# Fitting an antibody Fv to the Arf-GAP domain of yeast GCS1

The target was the Arf-GAP domain of GCS1, an ADP-ribosylation factor GTPase-activating protein from Saccharomyces cerevisiae.

Target sequence: RRRLLQLQKIGANKKCMDCGAPNPQWATPKFGAFICLECAGIHRGLGVHISFVRSITMDQFKPEELLRMEKGGNEPLTEWFKSHNIDLSLPQKVKYDNPVAEDYKEKLTCLCEDRVF

The site comprised a helical stretch from L37 to L46, the following loop from G47 through K62, and nearby residues including K30, E64 and K93. All structures and outcomes here came from computation, with nothing measured experimentally.

Starting Fv: VH: QVQLVESGGGVVRPGRSLRLSCAASGFTFSKYFMNWVRQAPGKGLEWVAYIFNSPDLIYYRDSVKGRFTISRDDSKNTLYLQMNSLRTEDTAVYYCARSLTPIGSPSVDNHAMDVWGLGTTVTVSS VL: DIVMTQSPLSLSVTPGEPASISCRSSQSLVDSDYDNYVDWYLQKPGHSPQLLIYLASNRASGVPDRFSGSGSGTEYTLKISRVEAEDVGVYYCMQTLRKPYTFGQGTKLEIK

The predicted pose of the binder on its target:
């Protein structure tokens, strides 16, 4: 919890990954991203194999989930989507349910396990 | 207290339509994902569809996609299932069910169904 | 679609004795080492289903502690430590990892 509060203060993590709302209090650990309450509700509906969410203040993060937040962040995900021609304005159902998004989740897993992607 | 009541079932011929309703009470309806689940006579449970408050958050099983439309009216606390082009294999008791975790609630991000209605029977026969 | 296969399909138990029902999935239900996305339901005769266990091992509100769930990956088990007459019905497992959500075929529990 304390570690997540520190991470929230770093650069792009201060705003929701999806809508830009300030001070996001939710996370999607599969993508290592910080998101607001409204966008977390949308992620909760995508299917757990695509994304699931945790409340930064109310949930306990598993060590694996915390590590994904540490190795990830909103800026790396933004740069990944841009560099792979994913329009950040796409609806979450499209933006997060595609091969580029799947590749990022595997890339983040490799980073967490100290493996080459 | 927390309650779901289905209605609108009946006996119809193949190719016809029915509209099911599910009246919700005792909870903040707009914060929950809602589901339809069906059970053919003497058979197991089969998930049909769910919905939240956005067009992007509607999902159907493949066998009903294009024929069934799930919708909700949060001002009336009511879930709907419009069933068009009905087939004999759609014969079942249809249950309305609430997903366990409302939006904004901590802990568990899952769609286990903790509240179920009593069901309404749809019979499709020639 | 993920296929959920229950075993046994029928079970006859002497009151007071334990019962065990297994559920095997065609794919792992633990994605990236997060929670196990399996739920268990009981449908008593003439009633709608009721939730017993969610995320493999968490008892739903009001469910007696003689019900427990366990498992990981593709293998999941529901156990009843001491079967009572009120436990009669059909038990279903269900996965909620991937759409469409899918149920097992059901296990009918009867009292000897």
């Amino acid at each position: 919890r304390r570690r997540l509060l520190q991470l929230q203060k770093i650069g792009a993590n201060k705003k929701c990954m999806d809508c830009g709302a300030p001070n996001p209090q939710w996370a999607t650990p599969k993508f290592g991203a910080f998101i607001c309450l409204e966008c977390a509700g949308i992620h909760r509906g995508l299917g757990v194999h695509i994304s699931f969410v945790r409340s930064i203040t109310m949930d306990q993060f598993k060590p694996e989930e915390l590590l994904r937040m540490e190795k990830g962040g909103n800026e790396p995900l933004t740069e990944w989507f841009k560099s792979h021609n994913i329009d950040l304005s796409l609806p979450q159902k499209v933006k997060y349910d595609n091969p580029v998004a799947e590749d990022y989740k595997e890339k983040l897993t490799c980073l967490c396990e100290d493996r080459v992607f | 207290q927390v309650q779901l009541v289905e209605s609108g079932g009946g006996v119809v011929r193949p190719g016809r339509s029915l509209r099911l309703s599910c009246a919700a009470s005792g909870f903040t309806f707009s914060k929950y994902f809602m589901n339809w689940v069906r059970q053919a006579p003497g058979k197991g449970l089969e998930w049909v569809a769910y919905i939240f408050n956005s067009p992007d958050l509607i999902y159907y099983r493949d066998s009903v996609k294009g024929r069934f439309t799930i919708s909700r009216d949060d001002s009336k606390n009511t879930l709907y299932l419009q069933m068009n082009s009905l087939r004999t294999e759609d014969t079942a008791v249809y249950y309305c069910a609430r997903s366990l975790t409302p939006i904004g609630s901590p802990s568990v991000d899952n769609h286990a169904m903790d509240v179920w209605g009593l069901g309404t029977t749809v019979t499709v026969s020639s | 679609d993920i296929v959920m296969t229950q075993s046994p399909l029928s079970l006859s138990v002497t009151p007071g004795e334990p019962a065990s029902i297994s559920c095997r999935s065609s794919q792992s239900l633990v994605d990236s080492d997060y929670d196990n996305y399996v739920d268990w339901y009981l449908q008593k005769p003439g009633h709608s289903p009721q939730l017993l266990i969610y995320l493999a091992s968490n008892r739903a509100s009001g469910v007696p502690d003689r019900f427990s769930g366990s498992g990981s990956g593709t293998e999941y088990t529901l156990k009843i430590s001491r079967v009572e007459a009120e436990d009669v019905g059909v038990y279903y497992c269900m996965q909620t990892l991937r759409k469409p959500y899918t149920f097992g075929q059901g296990t009918k529990l009867e009292i000897k």

Numbering runs sequentially along each chain, without an antibody scheme. Binder residues are labelled heavy or light, and all others belong to the target. The starting Fv, which had no reliable modelled pose, served as the first lead.

## The CDR loops and the target surface

Design 1 combined heavy D56->V, heavy P106->M and light L97->H, and ranked as poorly as the start. These changes to CDR-H2, H3 and L3 produced no dependable pose, leaving no contacts to interpret.

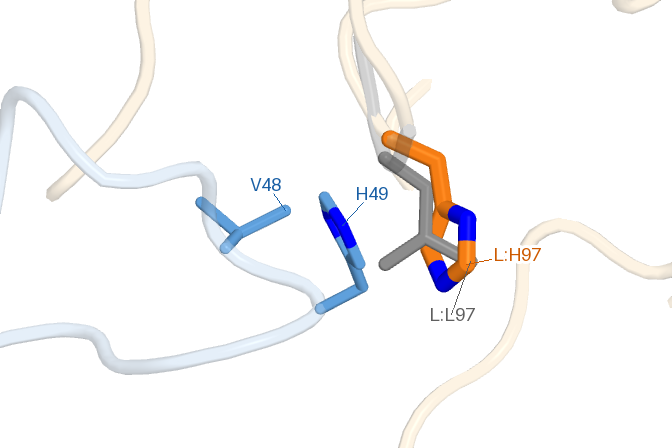
Light L97->H near target V48 and H49, with the old side chain in gray, the new one in orange and target residues in blue. The close-ups each come from a single predicted structure, whose polar contacts are dashed; the description keeps to bonds found in a majority of the models.

Design 2 tried heavy P106->F with light D35->Q and ranked no higher. An aromatic ring in CDR-H3 and one less acid in CDR-L1 still left the Fv's placement uncertain.

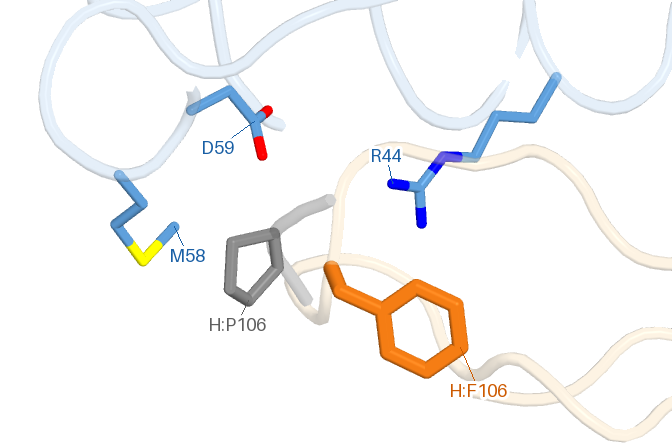
Heavy P106->F near target R44, M58 and D59.

Heavy G104->D, light Y37->L and light R98->Q made up design 3, which was equally poor by the score. Again no credible complex emerged, and the start remained the current lead.

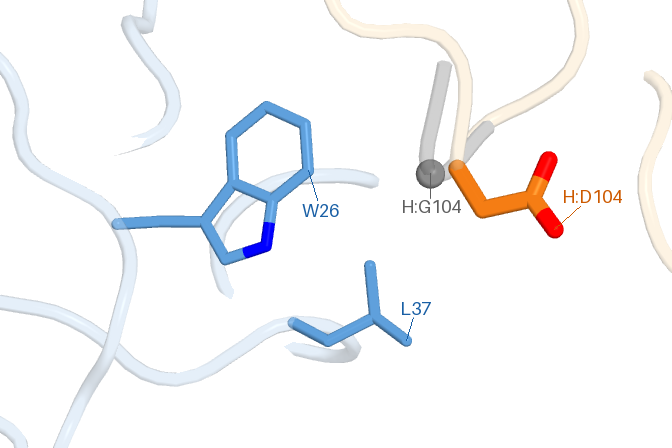
Heavy G104->D beside target W26 and L37.

Design 4 paired heavy D109->N with light D31->E and was predicted to bind far better. A defined pose appeared, in which heavy N109 in CDR-H3 hydrogen-bonded to R44 and the backbone of V53 while resting against target F52. Light E31 in CDR-L1 lay against K30 and V48 and formed a salt bridge with K30.

Unlike aspartate, asparagine can both donate and accept side-chain hydrogen bonds, which may have suited this pocket. Glutamate's extra methylene may have brought its charge within reach of the lysine. Neither substitution was tested alone, and both went forward in the current lead.

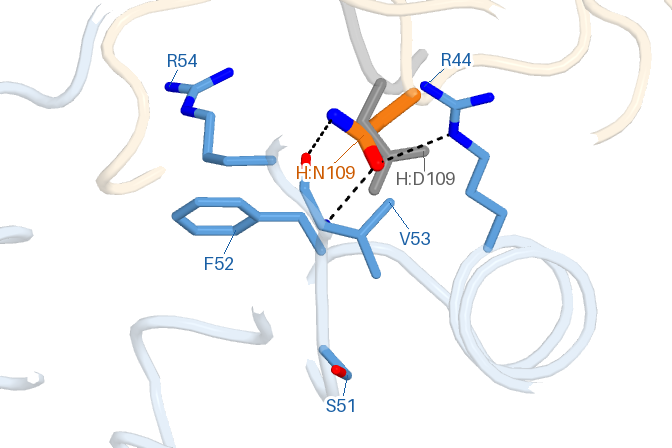
Heavy D109->N among target R44, F52, V53 and R54.

## The L37 to L46 helix and the patch from M58 to E64

Design 5, heavy L57->I plus heavy I103->A, ranked about level with the current lead and was not kept. Either isomer at heavy 57 covered I42 and G45. Heavy I103 had rested on L37, E38 and G41, whereas alanine only grazed G41 and R44. New contacts, including a hydrogen bond from the heavy P102 backbone to R44, may have offset the lost packing.

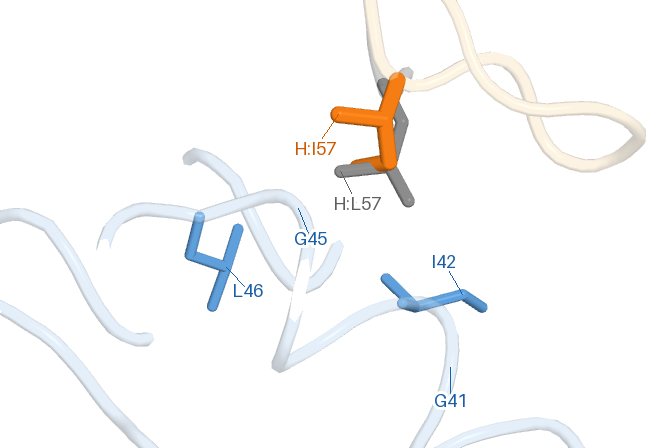
Heavy L57->I near target I42 and G45.

With heavy I103->W, light Y34->R and light Y37->F, design 6 was predicted to bind worse, and its pose became unreliable. In the current lead, heavy I103 had met the helix, light Y34 had lain along K62 and E64 with a hydrogen bond to E64, and light Y37 had touched V48. Tryptophan may have been too bulky, or arginine unwelcome beside K62, but the effects could not be separated.

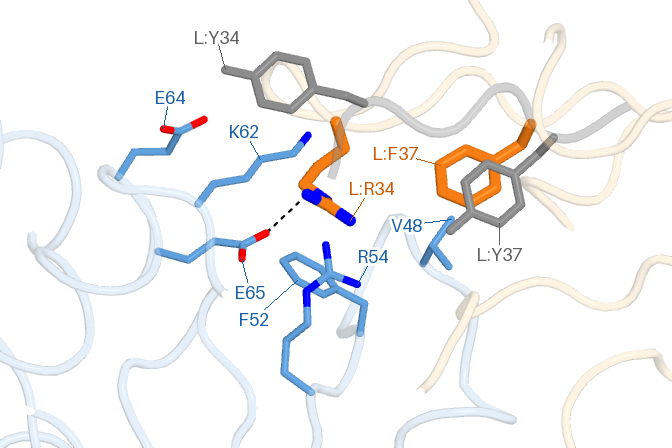
Light Y34->R and light Y37->F with target V48, K62 and E64.

Design 7 introduced heavy P106->F, heavy S107->H and light E31->Q, and the modelled interface deteriorated sharply. No trustworthy pose remained. Previously, heavy P106 had sat against M58, heavy S107 had hydrogen-bonded to D59 through both backbone and side chain, and light E31 had paired with K30. Crowding in CDR-H3 and loss of the salt bridge were both plausible causes.

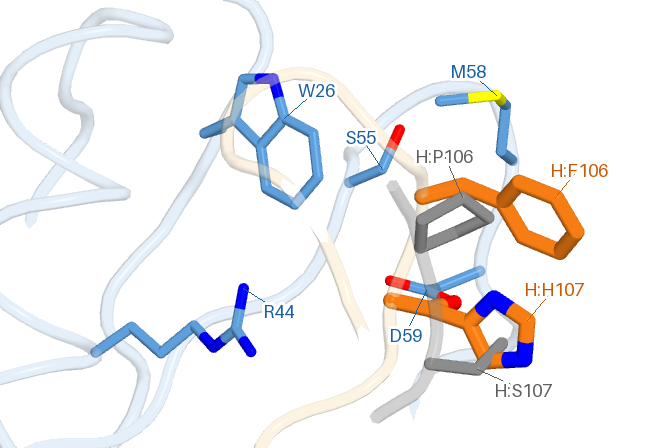
Heavy S107->H and heavy P106->F near target M58 and D59.

## Around R44 and H49

Design 8 carried heavy S99->D and heavy N110->S and ranked slightly higher, becoming the current lead. Neither old residue had contacted the target consistently, and both new ones just brushed R44. An acid near that arginine might have helped electrostatically. However, the heavy S107 side-chain bond to D59 and some CDR-H2 packing disappeared, so the contacts did not clearly explain the small gain.

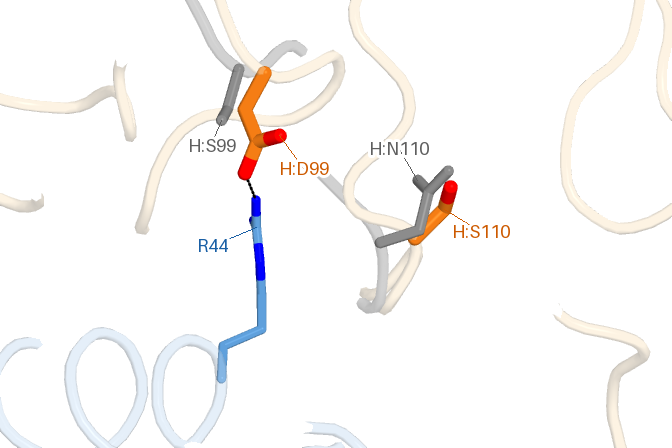
Heavy S99->D and heavy N110->S with target R44.

In design 9, heavy S105->E, light T96->D and light R98->K left the ranking essentially unchanged and were not retained. The new acids stayed peripheral, like the residues they replaced: heavy 105 skimmed W26 and M58, and light 96 skimmed V48. Neither found a salt-bridge partner. Lysine at light 98 leaned on H49 as arginine had.

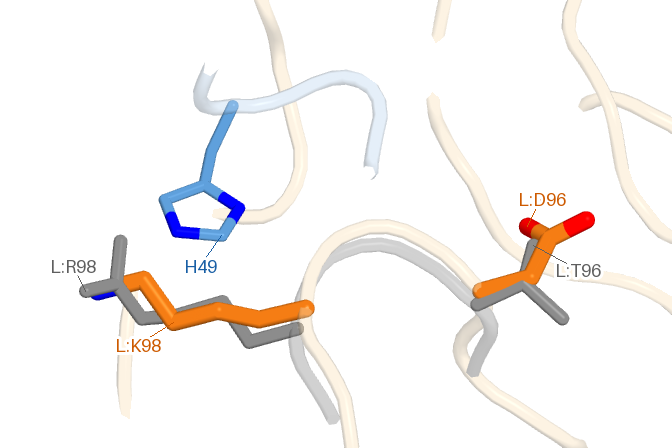
Light R98->K and light T96->D with target H49.

Design 10 used only heavy S105->E and light R98->K, and was also computed to be about neutral. The marginal contacts with W26 and M58 persisted, as did the packing against H49. Comparison with design 9 suggested that the acid at light 96 had mattered little. Design 8 remained the current lead.

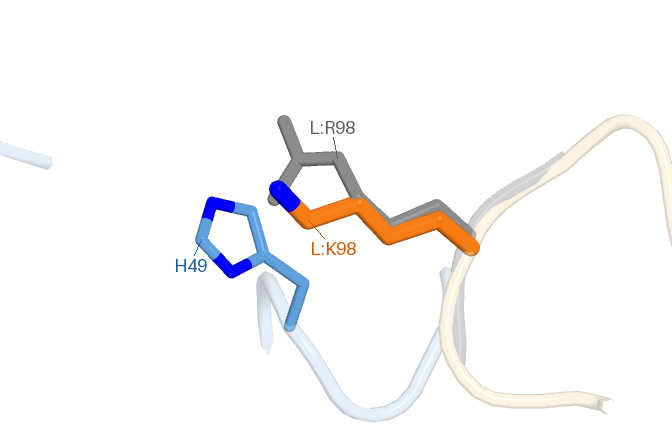
Light R98->K beside target H49.

Heavy F52->T joined light R98->K in design 11, which roughly tied with the current lead and was set aside. The ring of heavy F52 had covered G41, while threonine scarcely reached G45. Light K98 kept the H49 contact. CDR-H2 appeared to trade interactions, as heavy L57 gained L46 and K93 while heavy Y50 and heavy I58 lost their hydrogen bonds to G45 and K93, respectively.

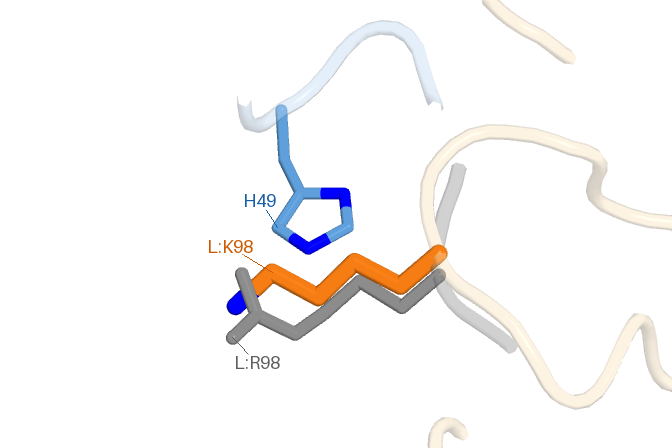
Target H49 next to light R98->K.

## The R44 and G45 surface and the CDR-L1 flank

Design 12 brought together heavy H111->Y, light E31->W and light Y34->V, and was inferior by the score. Heavy Y111 preserved histidine's hydrogen bond to the R44 backbone and added packing against R44 and V48. Light W31 spread over K30, V48, H49 and target F52 and bonded to the V48 backbone, but gave up the K30 salt bridge. Light V34 still reached K62 but no longer E64. The added aromatic surface apparently did not make up for losses here and elsewhere, although no single substitution could be blamed.

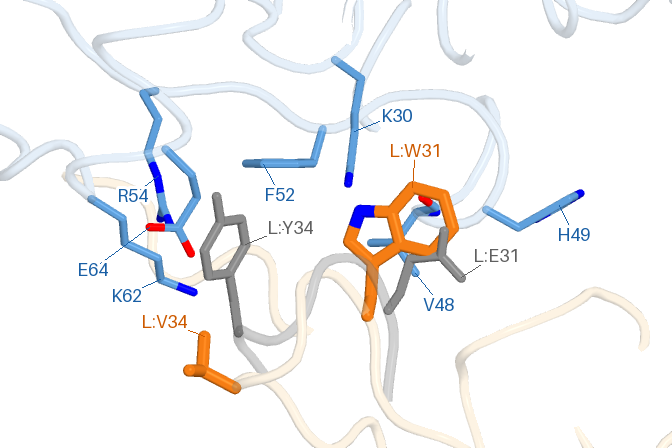
Light E31->W and light Y34->V among target K30, V48, H49, K62 and E64.

Design 13, with heavy F33->E, heavy H111->Q and light R98->K, was computed to be unfavorable. Heavy F33 in CDR-H1 had lain across R44 and G45, and glutamate replaced that packing with a salt bridge to R44. Heavy Q111 lost the bond to the R44 backbone and made only glancing contact.

Light K98 still met H49 and had been tolerated before, which pointed to the heavy-chain pair. Glycine leaves a helix surface open for a flat ring to cover, and a salt bridge, with its desolvation cost, may have been a poor exchange.

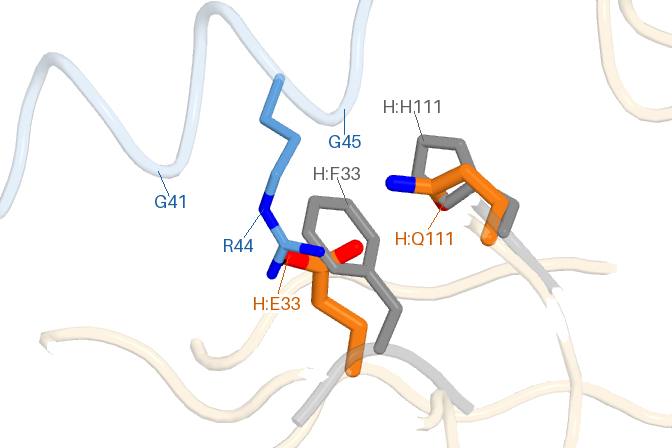
Heavy F33->E and heavy H111->Q near target G41, R44 and G45.

## CDR-H2 and CDR-H3 along the helix

Heavy F52->M and heavy G104->D gave design 14 about the same rank as the current lead, and neither was adopted. Methionine reached I42 as well as G41. Aspartate settled against L37, which glycine had only skirted along with W26 and M58. Meanwhile heavy L57 lost I42 and heavy I103 lost L37, so the same target residues seemed simply to change partners.

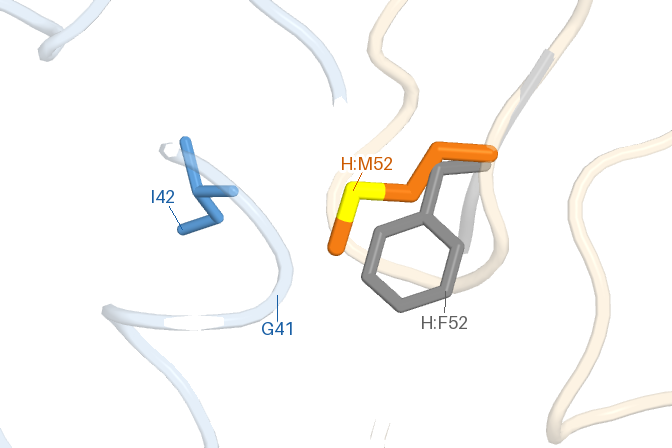
Heavy F52->M beside target G41 and I42.

Design 15 combined heavy T101->V, heavy I103->L and heavy S107->G, and the modelled interface improved greatly, making it the current lead. Heavy V101 lost the backbone hydrogen bond that threonine had made to R44. Heavy L103 lay against L37 and E38, where isoleucine had met L37 and G41. Heavy G107 kept the backbone bond to D59 but dropped serine's bond to the V53 backbone.

Nearby, the heavy V108 backbone and heavy N109 regained hydrogen bonds to R44. Glycine's flexibility or leucine's different branching may have let CDR-H3 fit more closely around that arginine, but the credit belonged to the set as a whole.

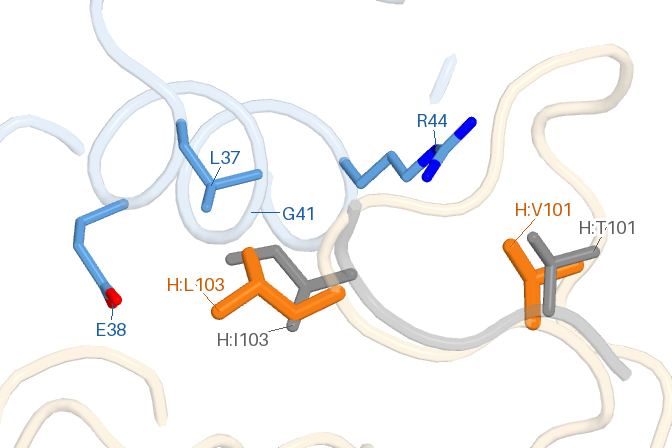
Heavy I103->L and heavy T101->V with target L37, E38, G41 and R44.

Design 16 repeated heavy F52->T and light R98->K on this new background, and predicted binding hardly changed. Threonine again exchanged the G41 packing for a faint touch on G45, while heavy L57 picked up L46 and K93. Lysine stayed against H49 but lacked the hydrogen bond that arginine now made there. Neither substitution was carried forward.

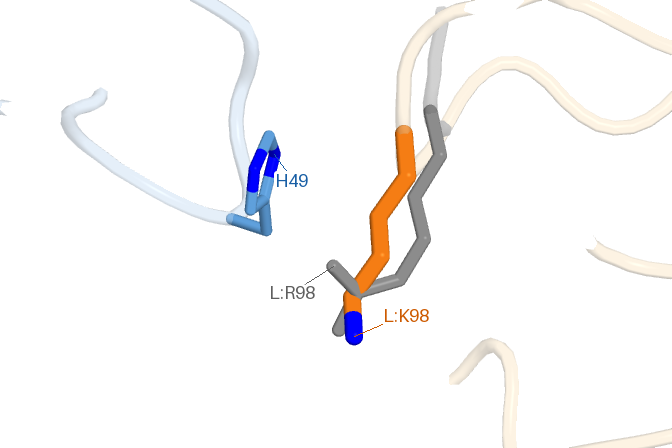
Light R98->K shown with target H49.

## The whole interface

Design 15 was the best overall and ranked far higher than the start, although its predicted interface was only moderately confident. It carried light D31->E and the heavy-chain substitutions S99->D, T101->V, I103->L, S107->G, D109->N and N110->S.

Final Fv: VH: QVQLVESGGGVVRPGRSLRLSCAASGFTFSKYFMNWVRQAPGKGLEWVAYIFNSPDLIYYRDSVKGRFTISRDDSKNTLYLQMNSLRTEDTAVYYCARDLVPLGSPGVNSHAMDVWGLGTTVTVSS VL: DIVMTQSPLSLSVTPGEPASISCRSSQSLVESDYDNYVDWYLQKPGHSPQLLIYLASNRASGVPDRFSGSGSGTEYTLKISRVEAEDVGVYYCMQTLRKPYTFGQGTKLEIK

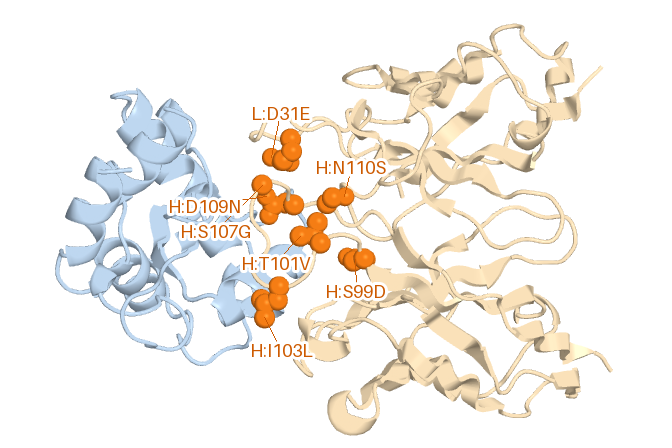
The final complex, with the target in pale blue, the binder in pale orange and side chains that differ from the start as orange spheres.

The predictions favored a binder that surrounded R44 with neutral hydrogen-bonding groups: an amide at heavy 109, histidine at heavy 111 and the backbone at heavy 105 and 108. An aromatic ring at heavy 33 covered R44 and G45, and aliphatic residues at heavy 57 and 103 lined the helix. Compact residues at heavy 106 and 107 met M58 and D59. On the other flank, the favored designs had glutamate at light 31 for K30 and tyrosine at light 34 for K62 and E64. Heavy 52, heavy 105 and light 98 tolerated the replacements tried.

The changes to avoid were seen only in combination, so each remained a suspect. They included larger rings at heavy 103, 106 or 107, removal of the charge at light 31, replacement of light Y34, and exchange of heavy F33 and heavy H111 for glutamate and glutamine. Neither more contact surface nor a new salt bridge guaranteed better predicted binding when existing interactions were given up.